# A minibinder against a CopG-like protein

The starting design was a 63-residue minibinder that laid its first and third helices against the target, a CopG-like ribbon-helix-helix domain-containing protein from candidate-phyla bacteria. All structures and effects described here came from computation, not experiment.

Target sequence: MPKNVTLQLPEELYEHLKQAAAALQQPVETVLVQVVQAGLPPAVEDLPPEQRDDFEIMARLSDCELWKIAHSSLSKAKQRQLSSLLNKNQLGNLTESEHRKLESLRQEVSLITLRKAHAYALLKWRNQRIPTLDELCQE

Starting binder: MSSRELSFRAFSELLRRYAKALKKSGGDAAEAERLFREENPGNPFVDEVVEIVRIAEASLRRQ

The two are predicted to dock like this:
């Protein structure tokens, strides 16, 4: 049974929603519902098992612990191996075994990147200053 | 406030969608970004998610 909710939107947000609705040829109300649905956590049964506890745990961590995750990285040995395999892949010289190792390292990088992104998002929402791309690209 | 909690949940869901796009693209960040945008048209939070992912990627390379 649908529920009626009345809310006041900041003018800039409303105009953005109207522009998006026009581009999609959908009513503003429909786009708003879609955005709210995208913003709600999925039902617990929809989460991959390996991710359920990790994200909930991160939301309860201290700022210090979140900064530790935000600064996490691959080991230097794995960073060198990844760089070497990427260069060989660009040249088309990978063996089947090297393709499998490259894929494994890419998956590791993806998981670390997503954990770091989540930590940065939490820190930002706790009013902590996170680095900009310009700052990270220096040096 | 509670509006900040809702925004965090929105980013978490979109990050999960980004993870699926990254898996589909075989870990290619540029392709994952294109797929993520294609799969989430008109979502007003897409640009901020992409920015935070790029910050995480740059941080990883620097470390």
């Amino acid at each position: 049974m649908p529920k009626n909710v009345t809310l006041q939107l900041p003018e800039e947000l409303y105009e953005h929603l109207k522009q998006a609705a026009a581009a999609l040829q959908q009513p503003v109300e429909t786009v708003l519902v879609q955005v709210v649905q995208a913003g709600l956590p999925p039902a617990v049964e929809d989460l991959p098992p390996e991710q359920r506890d990790d994200f909930e745990i991160m939301a309860r961590l201290s700022d210090c612990e979140l900064w530790k995750i935000a600064h996490s990285s691959l080991s230097k040995a794995k960073q060198r191996q990844l760089s070497s395999l990427l260069n060989k892949n660009q040249l088309g010289n990978l063996t089947e075994s090297e393709h499998r190792k490259l894929e494994s390292l890419r998956q590791e990088v993806s998981l670390i990147t997503l954990r770091k992104a989540h930590a940065y998002a939490l820190l930002k929402w706790r009013n902590q200053r996170i680095p900009t791309l310009d700052e990270l690209c220096q040096e | 406030m509670s509006s900040r909690e809702l925004s965090f949940r929105a980013f978490s869901e979109l990050l999960r969608r980004y993870a699926k796009a990254l898996k589909k693209s075989g870990g290619d960040a540029a392709e994952a970004e294109r797929l993520f945008r294609e799969e989430n048209p008109g979502n007003p939070f897409v640009d901020e998610v992409v920015e935070i992912v790029r910050i995480a990627e740059a941080s990883l390379r620097r470390q």

Both binder helices met the target's helical stretch from Ser110 to Trp125. From the first, Phe8 rested against the target's His118, Leu122 and Trp125, and Leu15 against Ala117 and His118. From the third, Ile55, Ala56 and Ser59 surrounded the target's Tyr120, while Leu60 reached its Ser73 and Lys116. Each step altered the best design so far and was compared with it; only improvements were carried forward.

## The N-terminal loop and first helix

When the binder took histidine in place of Leu6, tyrosine in place of Phe11 and methionine in place of Gly27, the complex was predicted to form far less readily. Tyr11 gained contact with the target's Ala121, but the binder shifted and lost hydrogen bonds to the target's Asn127 and His118. No single swap could be blamed.

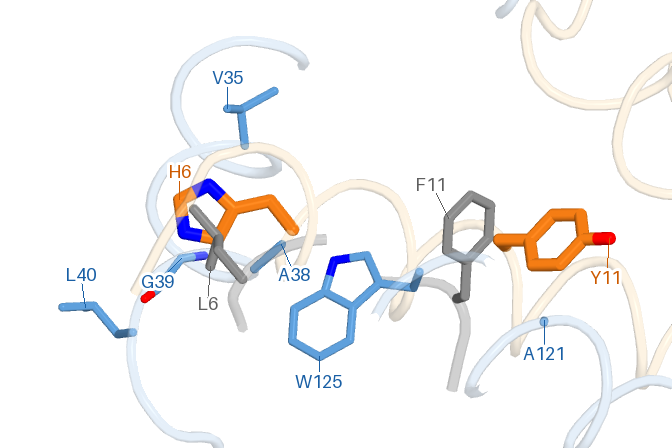
Histidine in place of Leu6 and tyrosine in place of Phe11 near target Leu40 and Ala121, with old side chains gray, new ones orange and target residues blue. Throughout, dashed lines are the polar contacts of just the one model drawn; only those that persist from model to model count as bonds in the text.

Modeling suggested that valine in place of Leu6, methionine in place of Glu48 and asparagine in place of Arg54 loosened binding. The binder shifted here too. Uncharged Met48 leaned on the target's Trp125 and gave up the salt bridge to Lys124, while Asn54 kept the contact with Leu133.

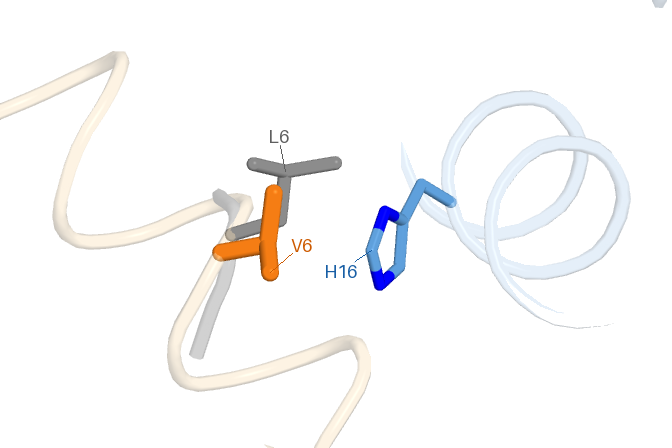
Valine in place of Leu6, with target His16 and the old binder laid onto the new pose.

With serine in place of Met1, methionine in place of Phe8 and glycine in place of Ala19, predicted binding rose. Met8 kept the target's Leu122 and Trp125 and exchanged His118 for Ala121, perhaps because a flexible hydrophobic chain fitted there more easily than a rigid ring. Ser1 made no lasting contact and Gly19 only grazed the target's Leu114. All three swaps were kept, their separate effects unknown.

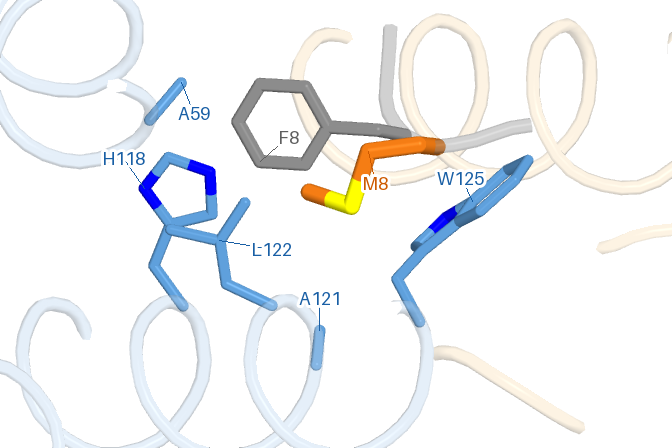
Methionine in place of Phe8 among target His118, Ala121, Leu122 and Trp125.

For predicted binding, lysine in place of Ser7 with asparagine in place of Ile52 was roughly neutral. Lys7, like the serine, only brushed the target's Trp125. Asn52 lay against the target's Ala117 and Ala121, suggesting that a polar side chain of similar size could serve there.

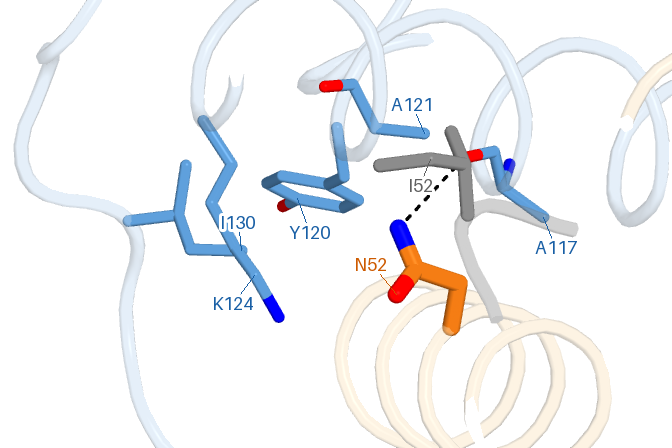
Asparagine in place of Ile52 near target Ala117, Tyr120 and Ala121.

The variant with aspartate in place of Ser12 and proline in place of Leu15 was expected to bind far less strongly. It could not be placed reliably on the target. Ser12 had hydrogen-bonded to the target's His118, and Leu15 had covered Leu114, Ala117 and His118. Proline lacks the backbone hydrogen a helix needs and may have disrupted this one, though the new charge could also have contributed.

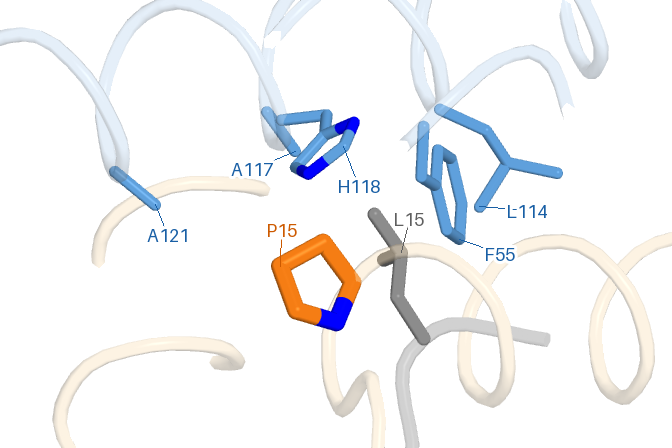
Proline in place of Leu15, laid onto the earlier design's pose beside target Leu114, Ala117 and His118.

## The third helix and the surface around target Lys116

For proline in place of Glu5 and isoleucine in place of Leu60, the computed change in binding was an increase. Ile60 kept the target's Lys116, added Ile112 and Thr113, and made a backbone hydrogen bond to Ser73. Pro5 had no lasting contact but may have stiffened its loop. Farther off, the binder's Arg16 gained a salt bridge to the target's Glu56. Both swaps were carried forward.

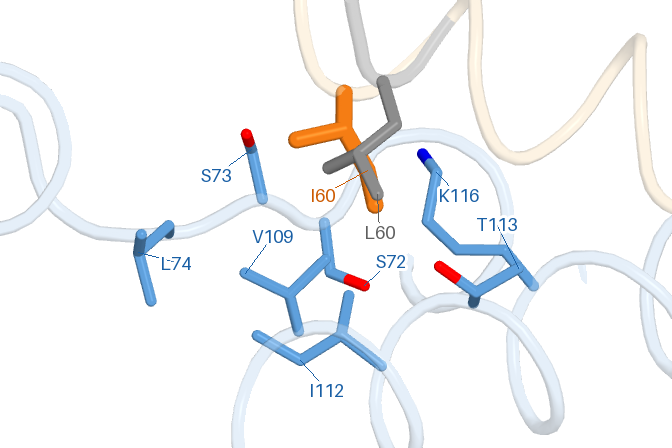
Isoleucine in place of Leu60 near target Ser73, Ile112, Thr113 and Lys116.

Given glutamine in place of Arg16, alanine in place of Ile52 and phenylalanine in place of Ile60, the binder was predicted to form its complex much less readily. Gln16 lost the salt bridges to the target's Asp53 and Glu56, and little Ala52 scarcely reached Ala117. Phe60 extended to the target's Leu74 and Val109 but lost Thr113 and the Ser73 hydrogen bond.

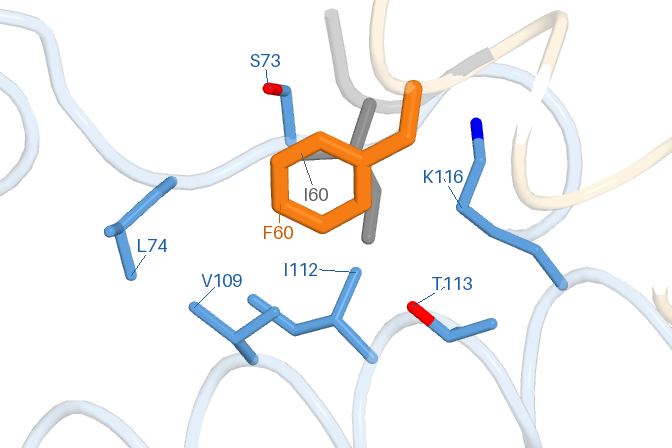
Phenylalanine in place of Ile60 near target Leu74, Val109, Ile112 and Lys116.

The modeled complex indicated that asparagine in place of Arg9, leucine in place of Ala56 and glycine in place of Gln63 greatly loosened binding. Ala56 had nestled among the target's Thr113, Lys116, Ala117 and Tyr120. Leu56 lost Thr113 and the binder moved, as though the larger side chain lacked room. Gly63 also gave up contact with the target's Ser73.

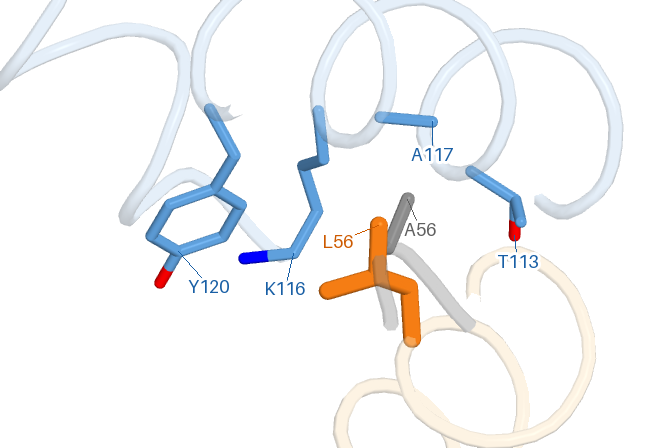
Leucine in place of Ala56 among target Thr113, Lys116, Ala117 and Tyr120.

Asparagine in place of Ile52, leucine in place of Val53 and phenylalanine in place of Arg62 sent predicted binding sharply down. Phe62 could not reproduce the arginine's hydrogen bonds to the target backbone at Glu135 and Leu136. Leu53 pressed against the target's Leu114 and Ala117, and the binder's Ser59 lost its hold on Tyr120. Since Asn52 had been tolerated earlier, the other swaps were likelier causes.

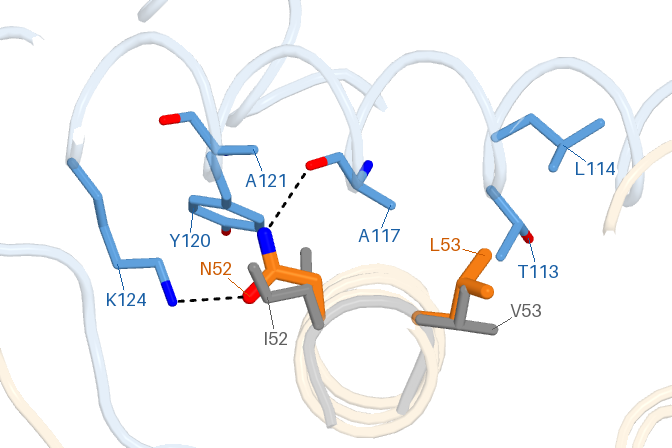
Asparagine in place of Ile52 and leucine in place of Val53 near target Leu114, Ala117 and Lys124.

As far as modeled binding went, threonine in place of Ser7 with leucine in place of Ile60 made little difference. Leu60 returned to its earlier contacts with the target's Ser73 and Lys116, and the binder's Arg16 lost its salt bridges. Neither those bridges nor isoleucine's added contacts appeared essential.

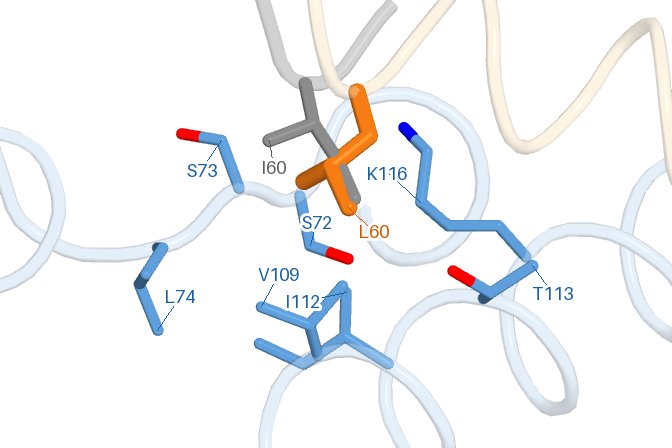
Leucine in place of Ile60 near target Ser73, Ile112 and Lys116.

## Around target Phe55, Leu114 and Ala121

A variant carrying tyrosine in place of Arg4, valine in place of Phe11 and aspartate in place of Glu48 was predicted to bind about as strongly. Val11 hardly reached the target's Ala121, and the shorter Asp48 lost the salt bridge to Lys124. Both contacts seemed dispensable, although new ones from the binder's Ser59 and Ile60 may have compensated.

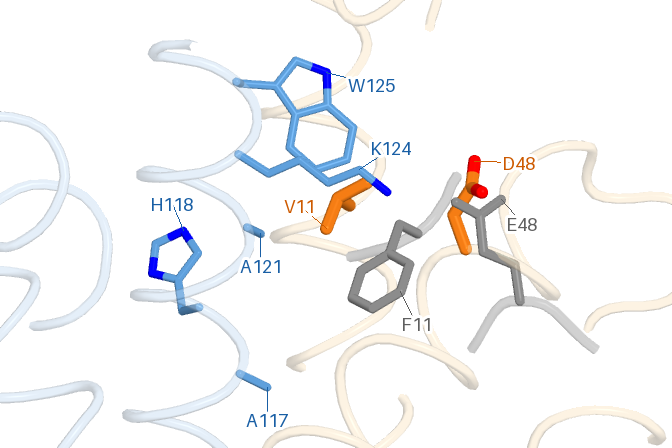
Valine in place of Phe11 and aspartate in place of Glu48 near target Ala121, Lys124 and Trp125.

The computed effect of tryptophan in place of Leu15, histidine in place of Arg16 and phenylalanine in place of Ile52 was a large decrease in binding. Trp15 and His16 both lost the target's Phe55, while Phe52 reached toward Lys124 and Ile130. The binder's Met8 and Ser12 lost contacts too, suggesting that the bulky rings had pried the first helix from its seat.

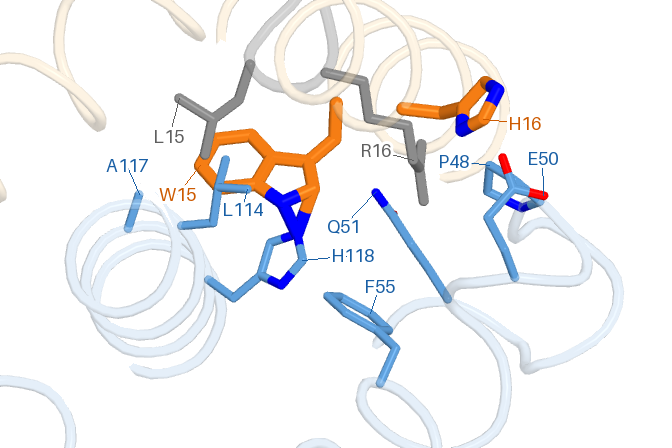
Tryptophan in place of Leu15 and histidine in place of Arg16 near target Pro48, Phe55, Leu114 and His118.

With proline in place of Ser2 and leucine in place of Ile60, the complex was expected to form about as readily. Position 2 stayed clear of the target, and Leu60 again touched the target's Ser73 and Lys116. This repeat cautioned against crediting the earlier gain to isoleucine alone.

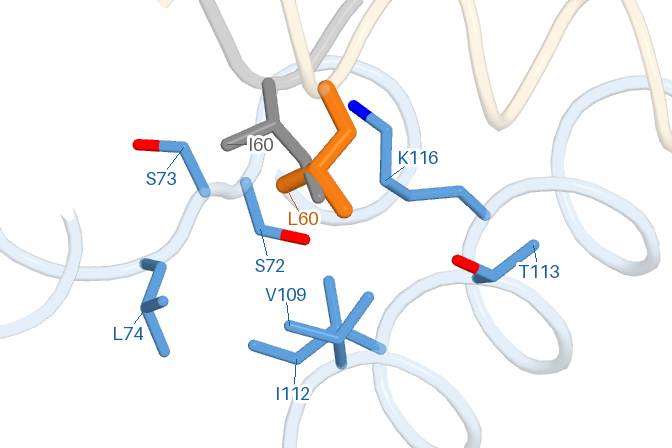
Leucine in place of Ile60 beside target Ser73, Thr113 and Lys116.

The model suggested that histidine in place of Leu22 and lysine in place of Arg62 weakened binding. His22 hydrogen-bonded to the target's Ser110 but lost the hydrophobic contact with Leu114. Lys62 kept the positive charge yet lost the hydrogen bonds to the target backbone, which may have depended on arginine's broad guanidinium group.

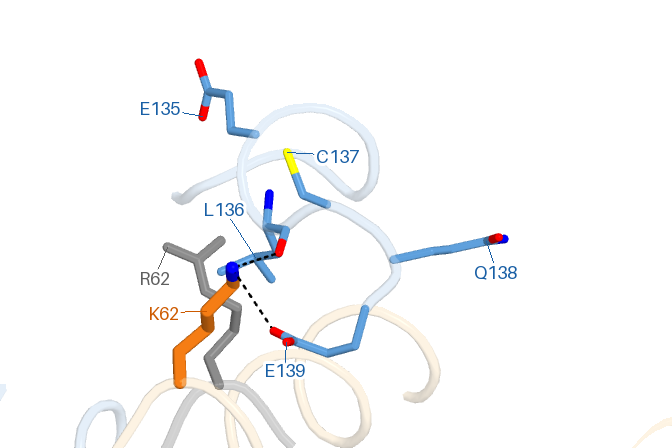
Lysine in place of Arg62 near target Glu135 and Leu136.

On introducing isoleucine in place of Leu22 and aspartate in place of Val53, modeled binding dropped. Ile22, branched closer to the backbone, no longer held the target's Ser110 or Leu114. Asp53 put a charge near the target's Thr113 and Ala117 with no evident partner, and the binder shifted.

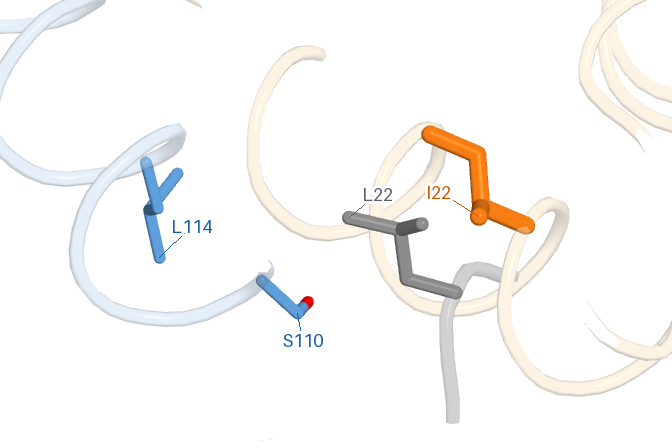
Isoleucine in place of Leu22 near target Ser110 and Leu114.

## The patches around target Tyr120 and Ile112

Threonine in place of Arg16, tyrosine in place of Ile55 and asparagine in place of Arg62 were together detrimental to predicted binding. Tyr55 added the target's Ile130 and a hydrogen bond to the Pro131 backbone. However, Thr16 traded its salt bridges for contact with the target's Gln51, and Asn62 lost the backbone hydrogen bonds, so any benefit from tyrosine may have been masked.

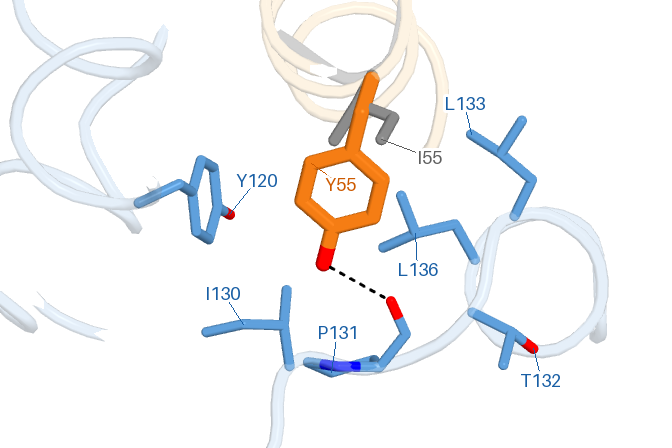
Tyrosine in place of Ile55 among target Tyr120, Ile130, Pro131, Leu133 and Leu136.

The variant with methionine in place of Leu15 and phenylalanine in place of Ile60 was predicted to bind much less strongly. Met15 lost the target's Phe55. Phe60 again reached the target's Leu74 and Val109, while it and the binder's Ala56 and Glu57 all lost Thr113. The ring may have wedged this end of the helix away, although it was never tested alone.

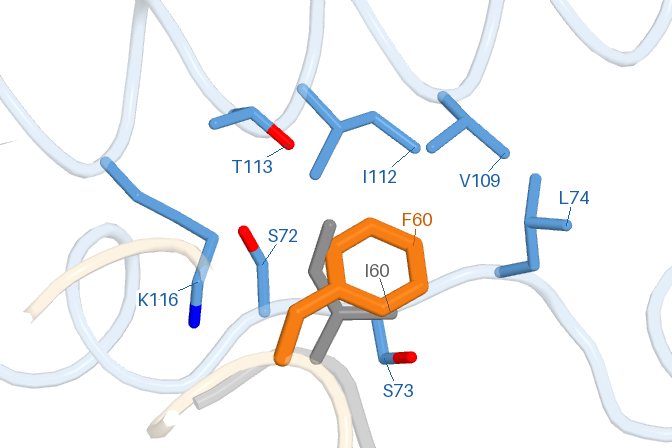
Phenylalanine in place of Ile60 among target Ser73, Leu74, Val109, Ile112 and Lys116.

For serine in place of Arg9, asparagine in place of Gly19 and serine in place of Ile55, the modeled change in binding was a steep decrease. Ser55 hydrogen-bonded to the target backbone at Pro131 and Leu133, probably a poor exchange for isoleucine's hydrophobic cover of Leu133 and Leu136. Asn19 pressed on the target's Leu114, and the binder's Arg16 lost its salt bridges.

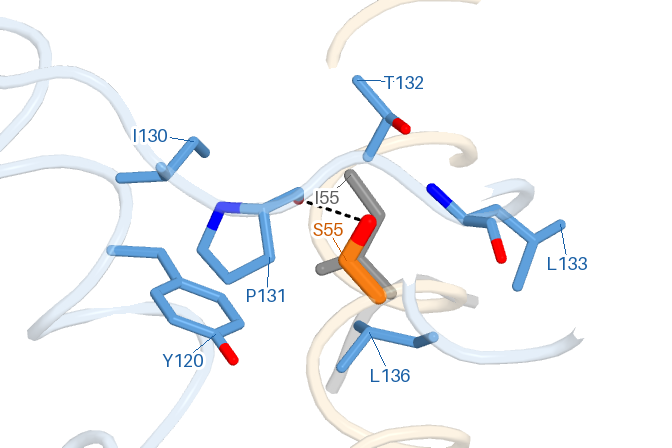
Serine in place of Ile55 near target Tyr120, Pro131, Leu133 and Leu136.

## What the target wanted from a binder

The best design overall came from the sixth step and carried Ser1, Pro5, Met8, Gly19 and Ile60. It was predicted to bind far better than the starting design, with a confidently modeled interface.

Final binder: SSSRPLSMRAFSELLRRYGKALKKSGGDAAEAERLFREENPGNPFVDEVVEIVRIAEASIRRQ

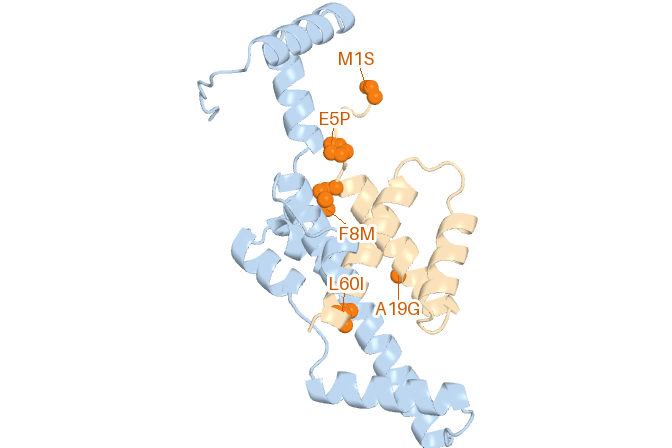
The final complex, with the target pale blue, the binder pale orange and side chains that differ from the start as orange spheres.

Because swaps always came in groups, preferences at single positions remained inferences. On the binder's first helix, the predictions favored flexible methionine at 8 against the target's Leu122 and Trp125, serine at 12 beside His118, leucines at 15 and 22 over Leu114, and a small residue at 19. Every variant replacing Arg16 fared worse, though its salt bridges were not always needed.

On the third helix, they favored hydrophobic isoleucine at 55 against the target's Tyr120, Leu133 and Leu136, a small alanine at 56, isoleucine or leucine at 60 beside Lys116, and arginine at 62 to hydrogen-bond with the target backbone. Binder positions 2, 4 and 7 were tolerant, as were valine at 11, aspartate at 48 and, in one setting, asparagine at 52.

The predictions argued against proline within the first helix, added bulk at 15, 52, 56 or 60, and polar replacements for the hydrophobic residues at 22, 53 and 55, even when these made new hydrogen bonds.